# Designing a minibinder against a Caulobacteraceae DUF3828 protein

An arginine on one helix of the target, a DUF3828 domain-containing protein from Caulobacteraceae, meets both acidic and hydrophobic side chains of a 94-residue minibinder. All structures here come from a model, and their effects on binding are computed, not measured.

Target sequence: MRGRLILAIGAAMLLAGPAMAQPTVGPADPAAVVAELYKTPAPDPDPSIDDPPEAEGPELYAAGLRALLALDAGRDMNYLDFDWVSGGQDLPEYRDLKIVVLGKTTDTARVRVTFRNFGEARERLIDMVVEDGRWVIEDVYMKAPEKDWLSRRLVANPQD

Starting binder: MSELERLLEIFEEVYEEKYEEFESEMSEEEKEELEDFYEEVIDSAEEVEEEEGSFSADDLLDIIGEFAEEIENVLIGRIAFIIFQKVLFALFLQ

Backbone model:
């Protein structure tokens, strides 16, 4: 549900000078897509009722990554056995969250996310593209601490 | 042929294919940056084999992926990522 704003690179640089000035412009903003991933819901007292990820709304992932996620979900034993967003298996506790757009064209963007989760420093580089007029996640480099690409984790057996 | 040579042939073939595909979209400075990426992957792969006595597909993907994520130029970073994915699929998806 995101689009691209290449013409505003100069203006976006001015508007992005204060990085906190990335308000929700609507679904056309890659930083807003990423920020939604890191909105930790208030601890849900009934996590057993697993609603679809409504915070993600329309399709979150590019078609290629979505297919890899489905491939892995269909395995007898998933290769991805943690939440790539937080890097953990428990409900996250994000601190010091920073979301920075490193670069953007009309139809691609790279977004850096840094945070602490339960005191552990974590970093994601999220590569995004426009599909069907929406910014979606094409892949993620889980730079710290995993040093692994999400796509690679989904296709290469981690036990090897 | 050694495993290093086999793996680097795969990387080189993908690299050359993508270089040609994107050549008209790159400035001369951007071409140099992509060429530097190529050379760093080759050099690092050779260093890993020398230091560890072996070289694997996982080593290659680690190297490509680490250099690809370090690229700040958006176009070149995207090309390096495409190279990473195509190599990944050649090695792990048939």
């Amino acid at each position: 549900m995101r689009g691209r704003l290449i013409l505003a690179i100069g203006a976006a640089m001015l508007l992005a000078g204060p990085a906190m000035a990335q308000p929700t412009v609507g679904p056309a903003d890659p930083a807003a897509v990423v920020a939604e991933l890191y909105k930790t819901p208030a601890p849900d007292p009934d996590p057993s009722i697993d609603d679809p990820p409504e915070a993600e709304g329309p399709e979150l992932y590019a078609a290629g990554l979505r297919a890899l996620l489905a491939l892995d979900a269909g395995r007898d034993m998933n290769y991805l056995d943690f939440d790539w967003v937080s890097g953990g298996q428990d409900l996250p506790e994000y601190r010091d969250l920073k979301i920075v757009v490193l670069g953007k064209t009309t139809d691609t963007a790279r977004v850096r996310v840094t945070f602490r989760n339960f005191g552990e420093a974590r970093e994601r580089l999220i590569d995004m593209v426009v599909e069907d007029g929406r910014w979606v996640i094409e892949d993620v480099y889980m730079k710290a601490p995993e040093k692994d690409w999400l796509s690679r984790r989904l296709v290469a057996n981690p036990q090897d | 042929m050694s495993e290093l040579e086999r793996l680097l042939e795969i990387f080189e073939e993908v690299y050359e294919e993508k270089y040609e595909e994107f050549e008209s979209e790159m400035s001369e400075e951007e071409k140099e940056e992509l060429e530097d990426f190529y050379e760093e992957v080759i050099d690092s792969a050779e260093e890993v084999e020398e230091e560890e006595g072996s070289f694997s597909a996982d080593d290659l993907l680690d190297i490509i992926g680490e250099f690809a994520e370090e690229i700040e130029n958006v176009l070149i970073g995207r090309i390096a990522f495409i190279i990473f994915q195509k190599v990944l699929f050649a090695l792990f998806l048939q």

That arginine, R152, forms salt bridges with D58 and D62 on the binder's third helix. The binder's fourth helix runs across the target's strands and on to the helix carrying R152. Each variant adds a binder mutation to the current lead, initially the starting design.

## Q85R

What happens when a fourth-helix glutamine becomes arginine? Q85R is predicted to be strongly advantageous and becomes the current lead. Glutamine only grazes the target's E138, D139 and S151. Arginine rests against them and forms salt bridges with the acids, so reach and complementary charge probably explain the gain.

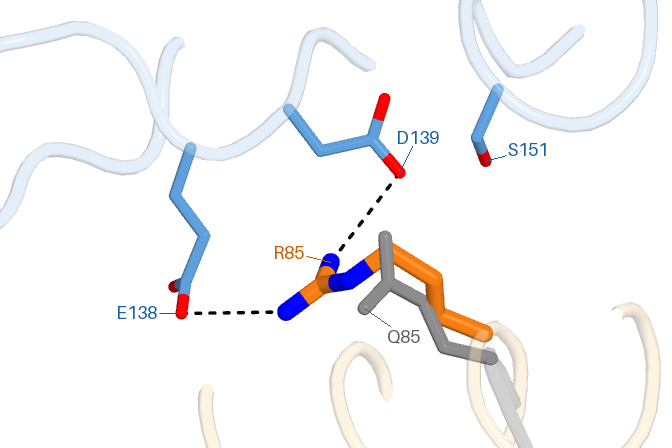
Q85R beside the target's E138, D139 and S151, with the old side chain gray, the new one orange and target residues blue. Here and below, any dashes link polar atoms that lie close in one sampled model; the text follows the consensus of the predictions, so the two can differ.

## L61I

Can isoleucine replace leucine on the third helix? L61I is predicted to be severely damaging. Both lie against the target's R152, but the binder's G77 and F81 lose contact with target R110. Branching nearer the backbone may shift how the helices sit.

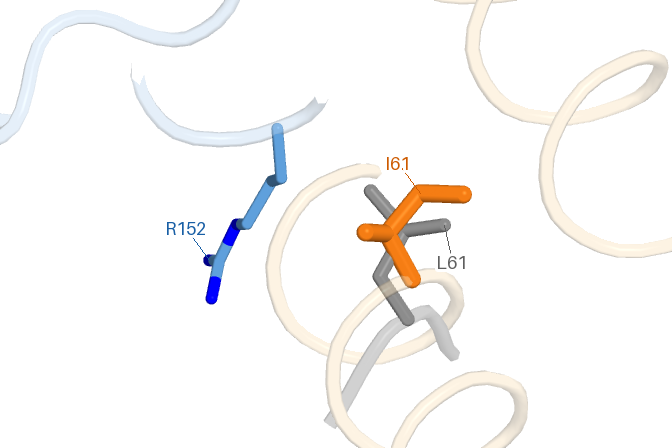
L61I with the target's R152.

## G77A

What does an added methyl group do in the fourth helix? G77A is predicted to be advantageous and joins the lead. Glycine makes a backbone hydrogen bond to the target's R110, which alanine merely brushes, while binder R78 gains contact with target V129. Alanine's preference for helices may outweigh the lost bond.

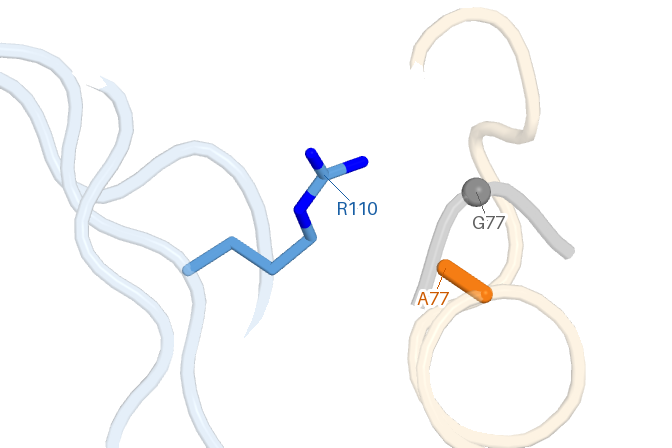
G77A with the target's R110.

## V74I

Does a larger side chain suit this early part of the fourth helix? V74I is predicted to be damaging. Isoleucine keeps valine's contacts with the target's G103 and T105 but trades T108 for A109, and binder R78 leaves target V129. The extra bulk may fit poorly against these strands.

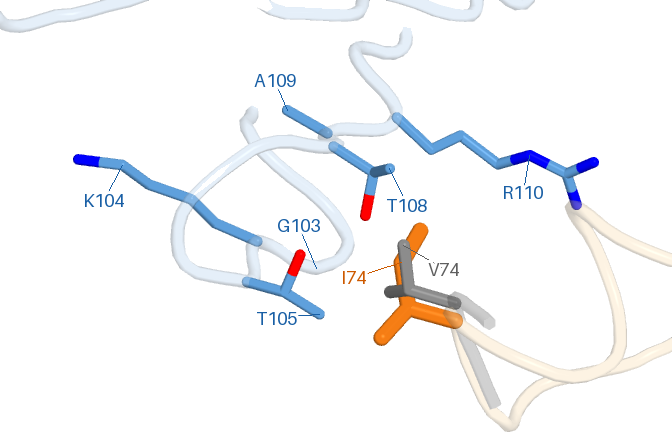
V74I with the target's G103, K104, T105, T108, A109 and R110.

## R85K

Will another positive residue serve at position 85? The model predicts R85K to be severely damaging. Lysine makes only glancing contact with the target's E138, D139 and S151, as glutamine did, and the salt bridges disappear. Arginine's longer reach and broad guanidinium group seem to matter beyond charge.

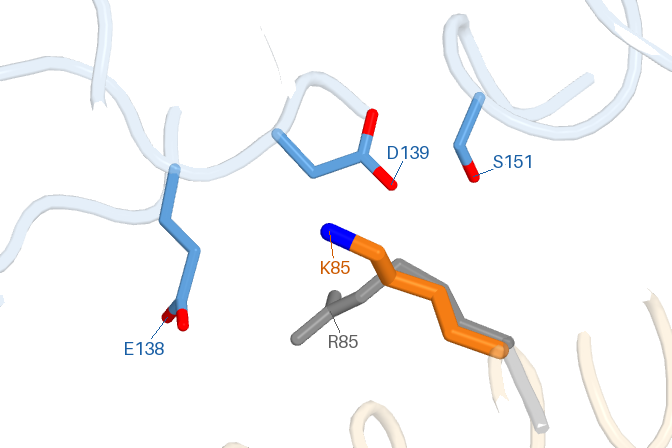
R85K with the target's E138, D139 and S151.

## R78E

And if the charge at position 78 is reversed? R78E is also predicted to be severely damaging. Arginine lies against the target's T108 and V129 and pairs with E138. Glutamate cannot be placed reliably, so its contacts are unknown, though repulsion from E138 is plausible.

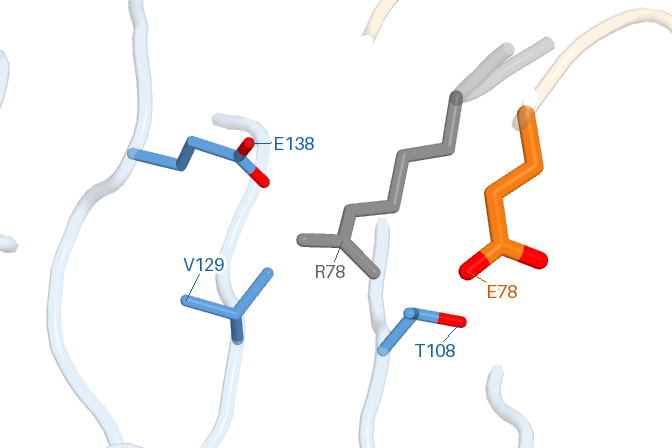
R78E with the target's T108, V129 and E138.

## F84M

Can a flexible chain stand in for this fourth-helix ring? F84M is predicted to be highly damaging. Phenylalanine touches the target's W149 and R152, whereas methionine keeps only W149. A broad aromatic face probably suits the space between tryptophan and arginine better.

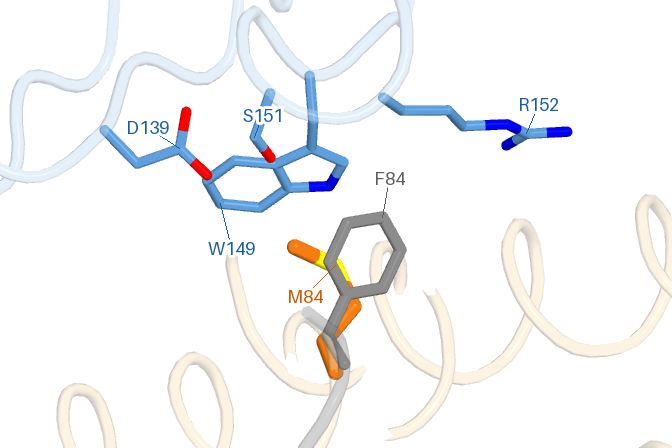
F84M with the target's D139, W149, S151 and R152.

## F92I

How does isoleucine fare near the binder's C-terminus? The prediction for F92I is severely damaging. Phenylalanine covers the target's V155 and A156, but isoleucine reaches only V155, and binder R85 loses its salt bridge to target D139. The shorter, branched side chain may unsettle the helix's placement.

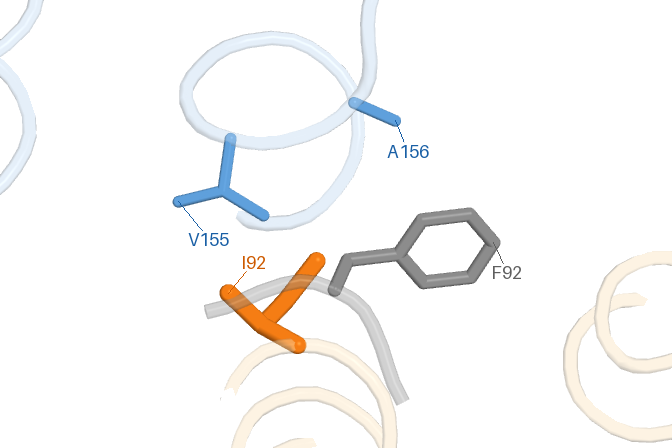
F92I with the target's V155 and A156.

## D58S

Is a neutral polar group enough at position 58? D58S is predicted to be highly damaging. Aspartate's salt bridge to the target's R152 becomes a hydrogen bond from serine, probably a weaker link. Binder R85 also loses its pairing with target D139.

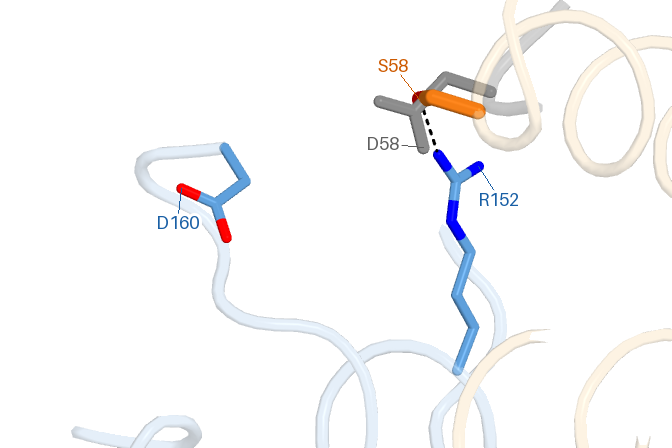
D58S with the target's R152 and D160.

## E69A

What comes of trimming a third-helix glutamate? E69A is predicted to be advantageous and is carried forward. Alanine gives up the target's L125 and the salt bridge to K143, keeps Y141, and gains a backbone hydrogen bond to R110. Binder G65 and A68 gain backbone bonds to target W149 and R110, respectively. Closer seating of the helix may outweigh the losses, which include binder R85's bridge to target D139.

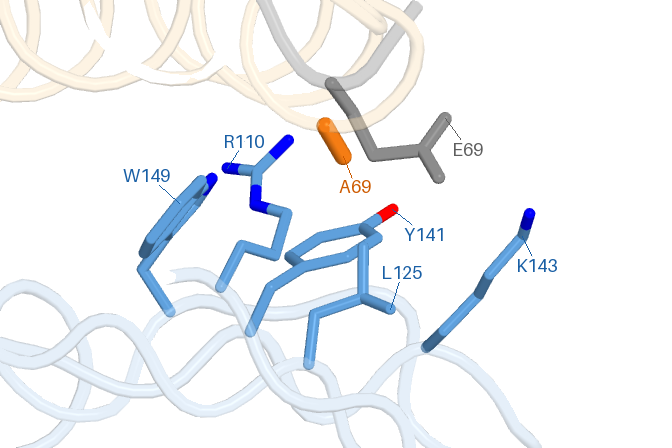
E69A with the target's R110, L125, Y141, K143 and W149.

## L93I

Does branching matter at the tip of the fourth helix? L93I is predicted to be tolerated, with essentially no change, so the lead keeps leucine. Either residue rests on the target's V155, suggesting that this spot accepts both hydrophobic shapes.

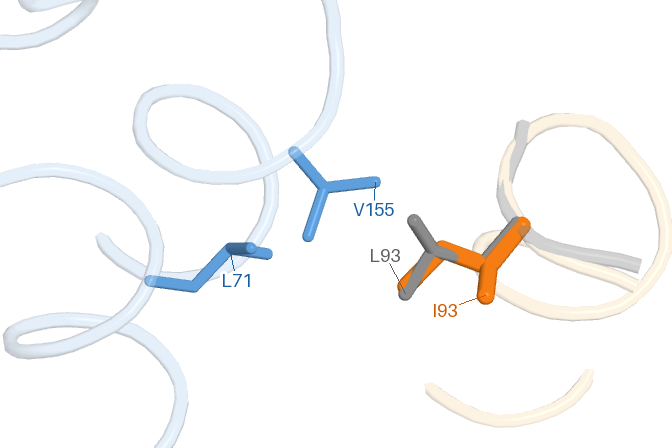
L93I with the target's L71 and V155.

## R78H

Could histidine do arginine's job at position 78? R78H is predicted to be severely damaging. Contact with the target's T108 survives, but the salt bridge to E138 becomes a hydrogen bond, and binder I71 and V74 lose contacts. Together with R78E, this suggests a need for a long, positive side chain.

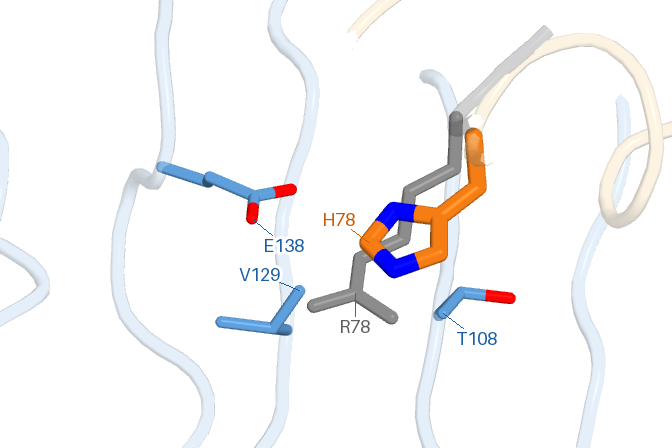
R78H with the target's T108, V129 and E138.

## D58R

What if position 58 turns positive? D58R is predicted to be damaging, though less so than D58S. Arginine keeps the backbone hydrogen bond to the target's R152 but loses the salt bridge. New hydrogen bonds to the backbone of target N157 and D160 may partly compensate.

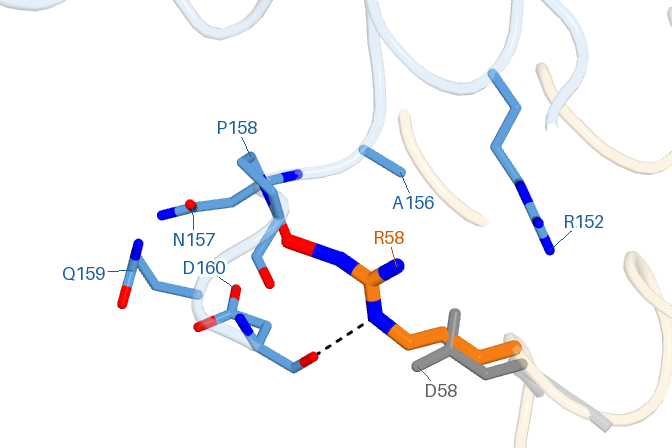
D58R with the target's R152, A156, N157, P158, Q159 and D160.

## F92M

How does methionine do at position 92? F92M is predicted to be tolerated, about level with the current lead, which stays unchanged. Methionine preserves phenylalanine's contact with the target's A156, which isoleucine lost. Reach appears to count for more than aromaticity here.

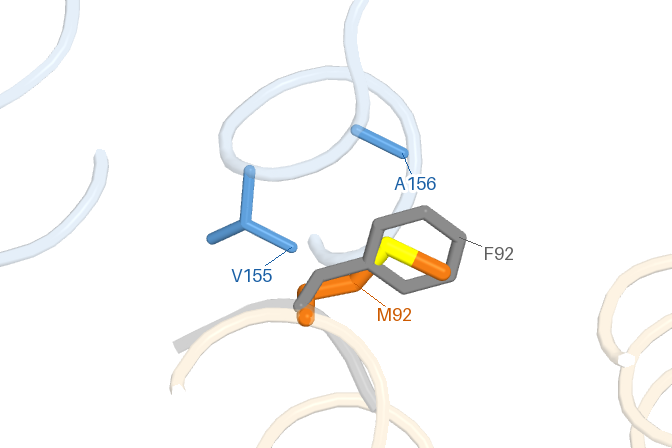
F92M with the target's V155 and A156.

## F84H

Would a smaller, polar ring work at position 84? The model predicts F84H to be damaging, though milder than F84M. Histidine likewise holds the target's W149 and loses R152. Its ring may recover part of phenylalanine's fit without spanning the gap.

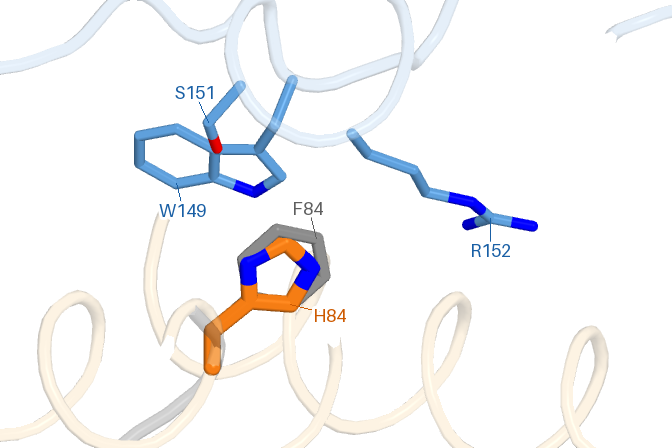
F84H with the target's W149, S151 and R152.

## I71Q

Does the loop between the third and fourth helices need this hydrophobic side chain? I71Q is predicted to be tolerated, making no real difference, and is not kept. Both residues bond to the target's R110 through the backbone, which probably explains the indifference.

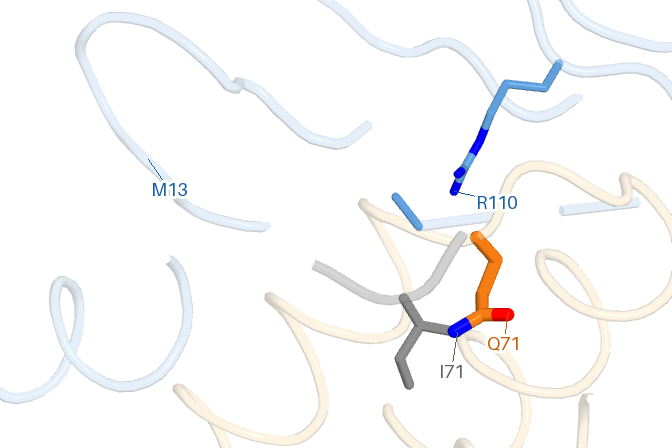
I71Q with the target's M13 and R110.

## What this target wants from a binder

The best design combines Q85R+G77A+E69A. It is predicted to be far better than the start, with a confidently modelled interface.

Final binder: MSELERLLEIFEEVYEEKYEEFESEMSEEEKEELEDFYEEVIDSAEEVEEEEGSFSADDLLDIIGEFAAEIENVLIARIAFIIFRKVLFALFLQ

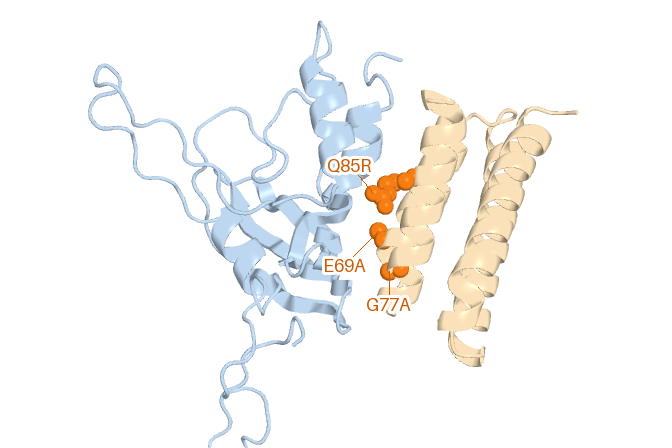
The final complex, with the target pale blue, the binder pale orange and side chains that differ from the start as orange spheres.

The predictions favor arginines at binder positions 78 and 85, both pairing with the target's E138. Around the target's R152, they favor aspartate at 58, leucine at 61 and phenylalanine at 84, which also meets W149. Binder D62, F81, L88 and F89 contribute contacts too, but remain untested.

Small side chains are favored along the target's strands: valine at binder position 74 and alanine at 69 and 77. Position 92 appears to need a hydrophobic residue that reaches target A156, while 71 and 93 look more forgiving.

The predictions argue against shortening either binder arginine, removing the acid at 58, replacing the phenylalanine at 84, or placing isoleucine at 61, 74 or 92.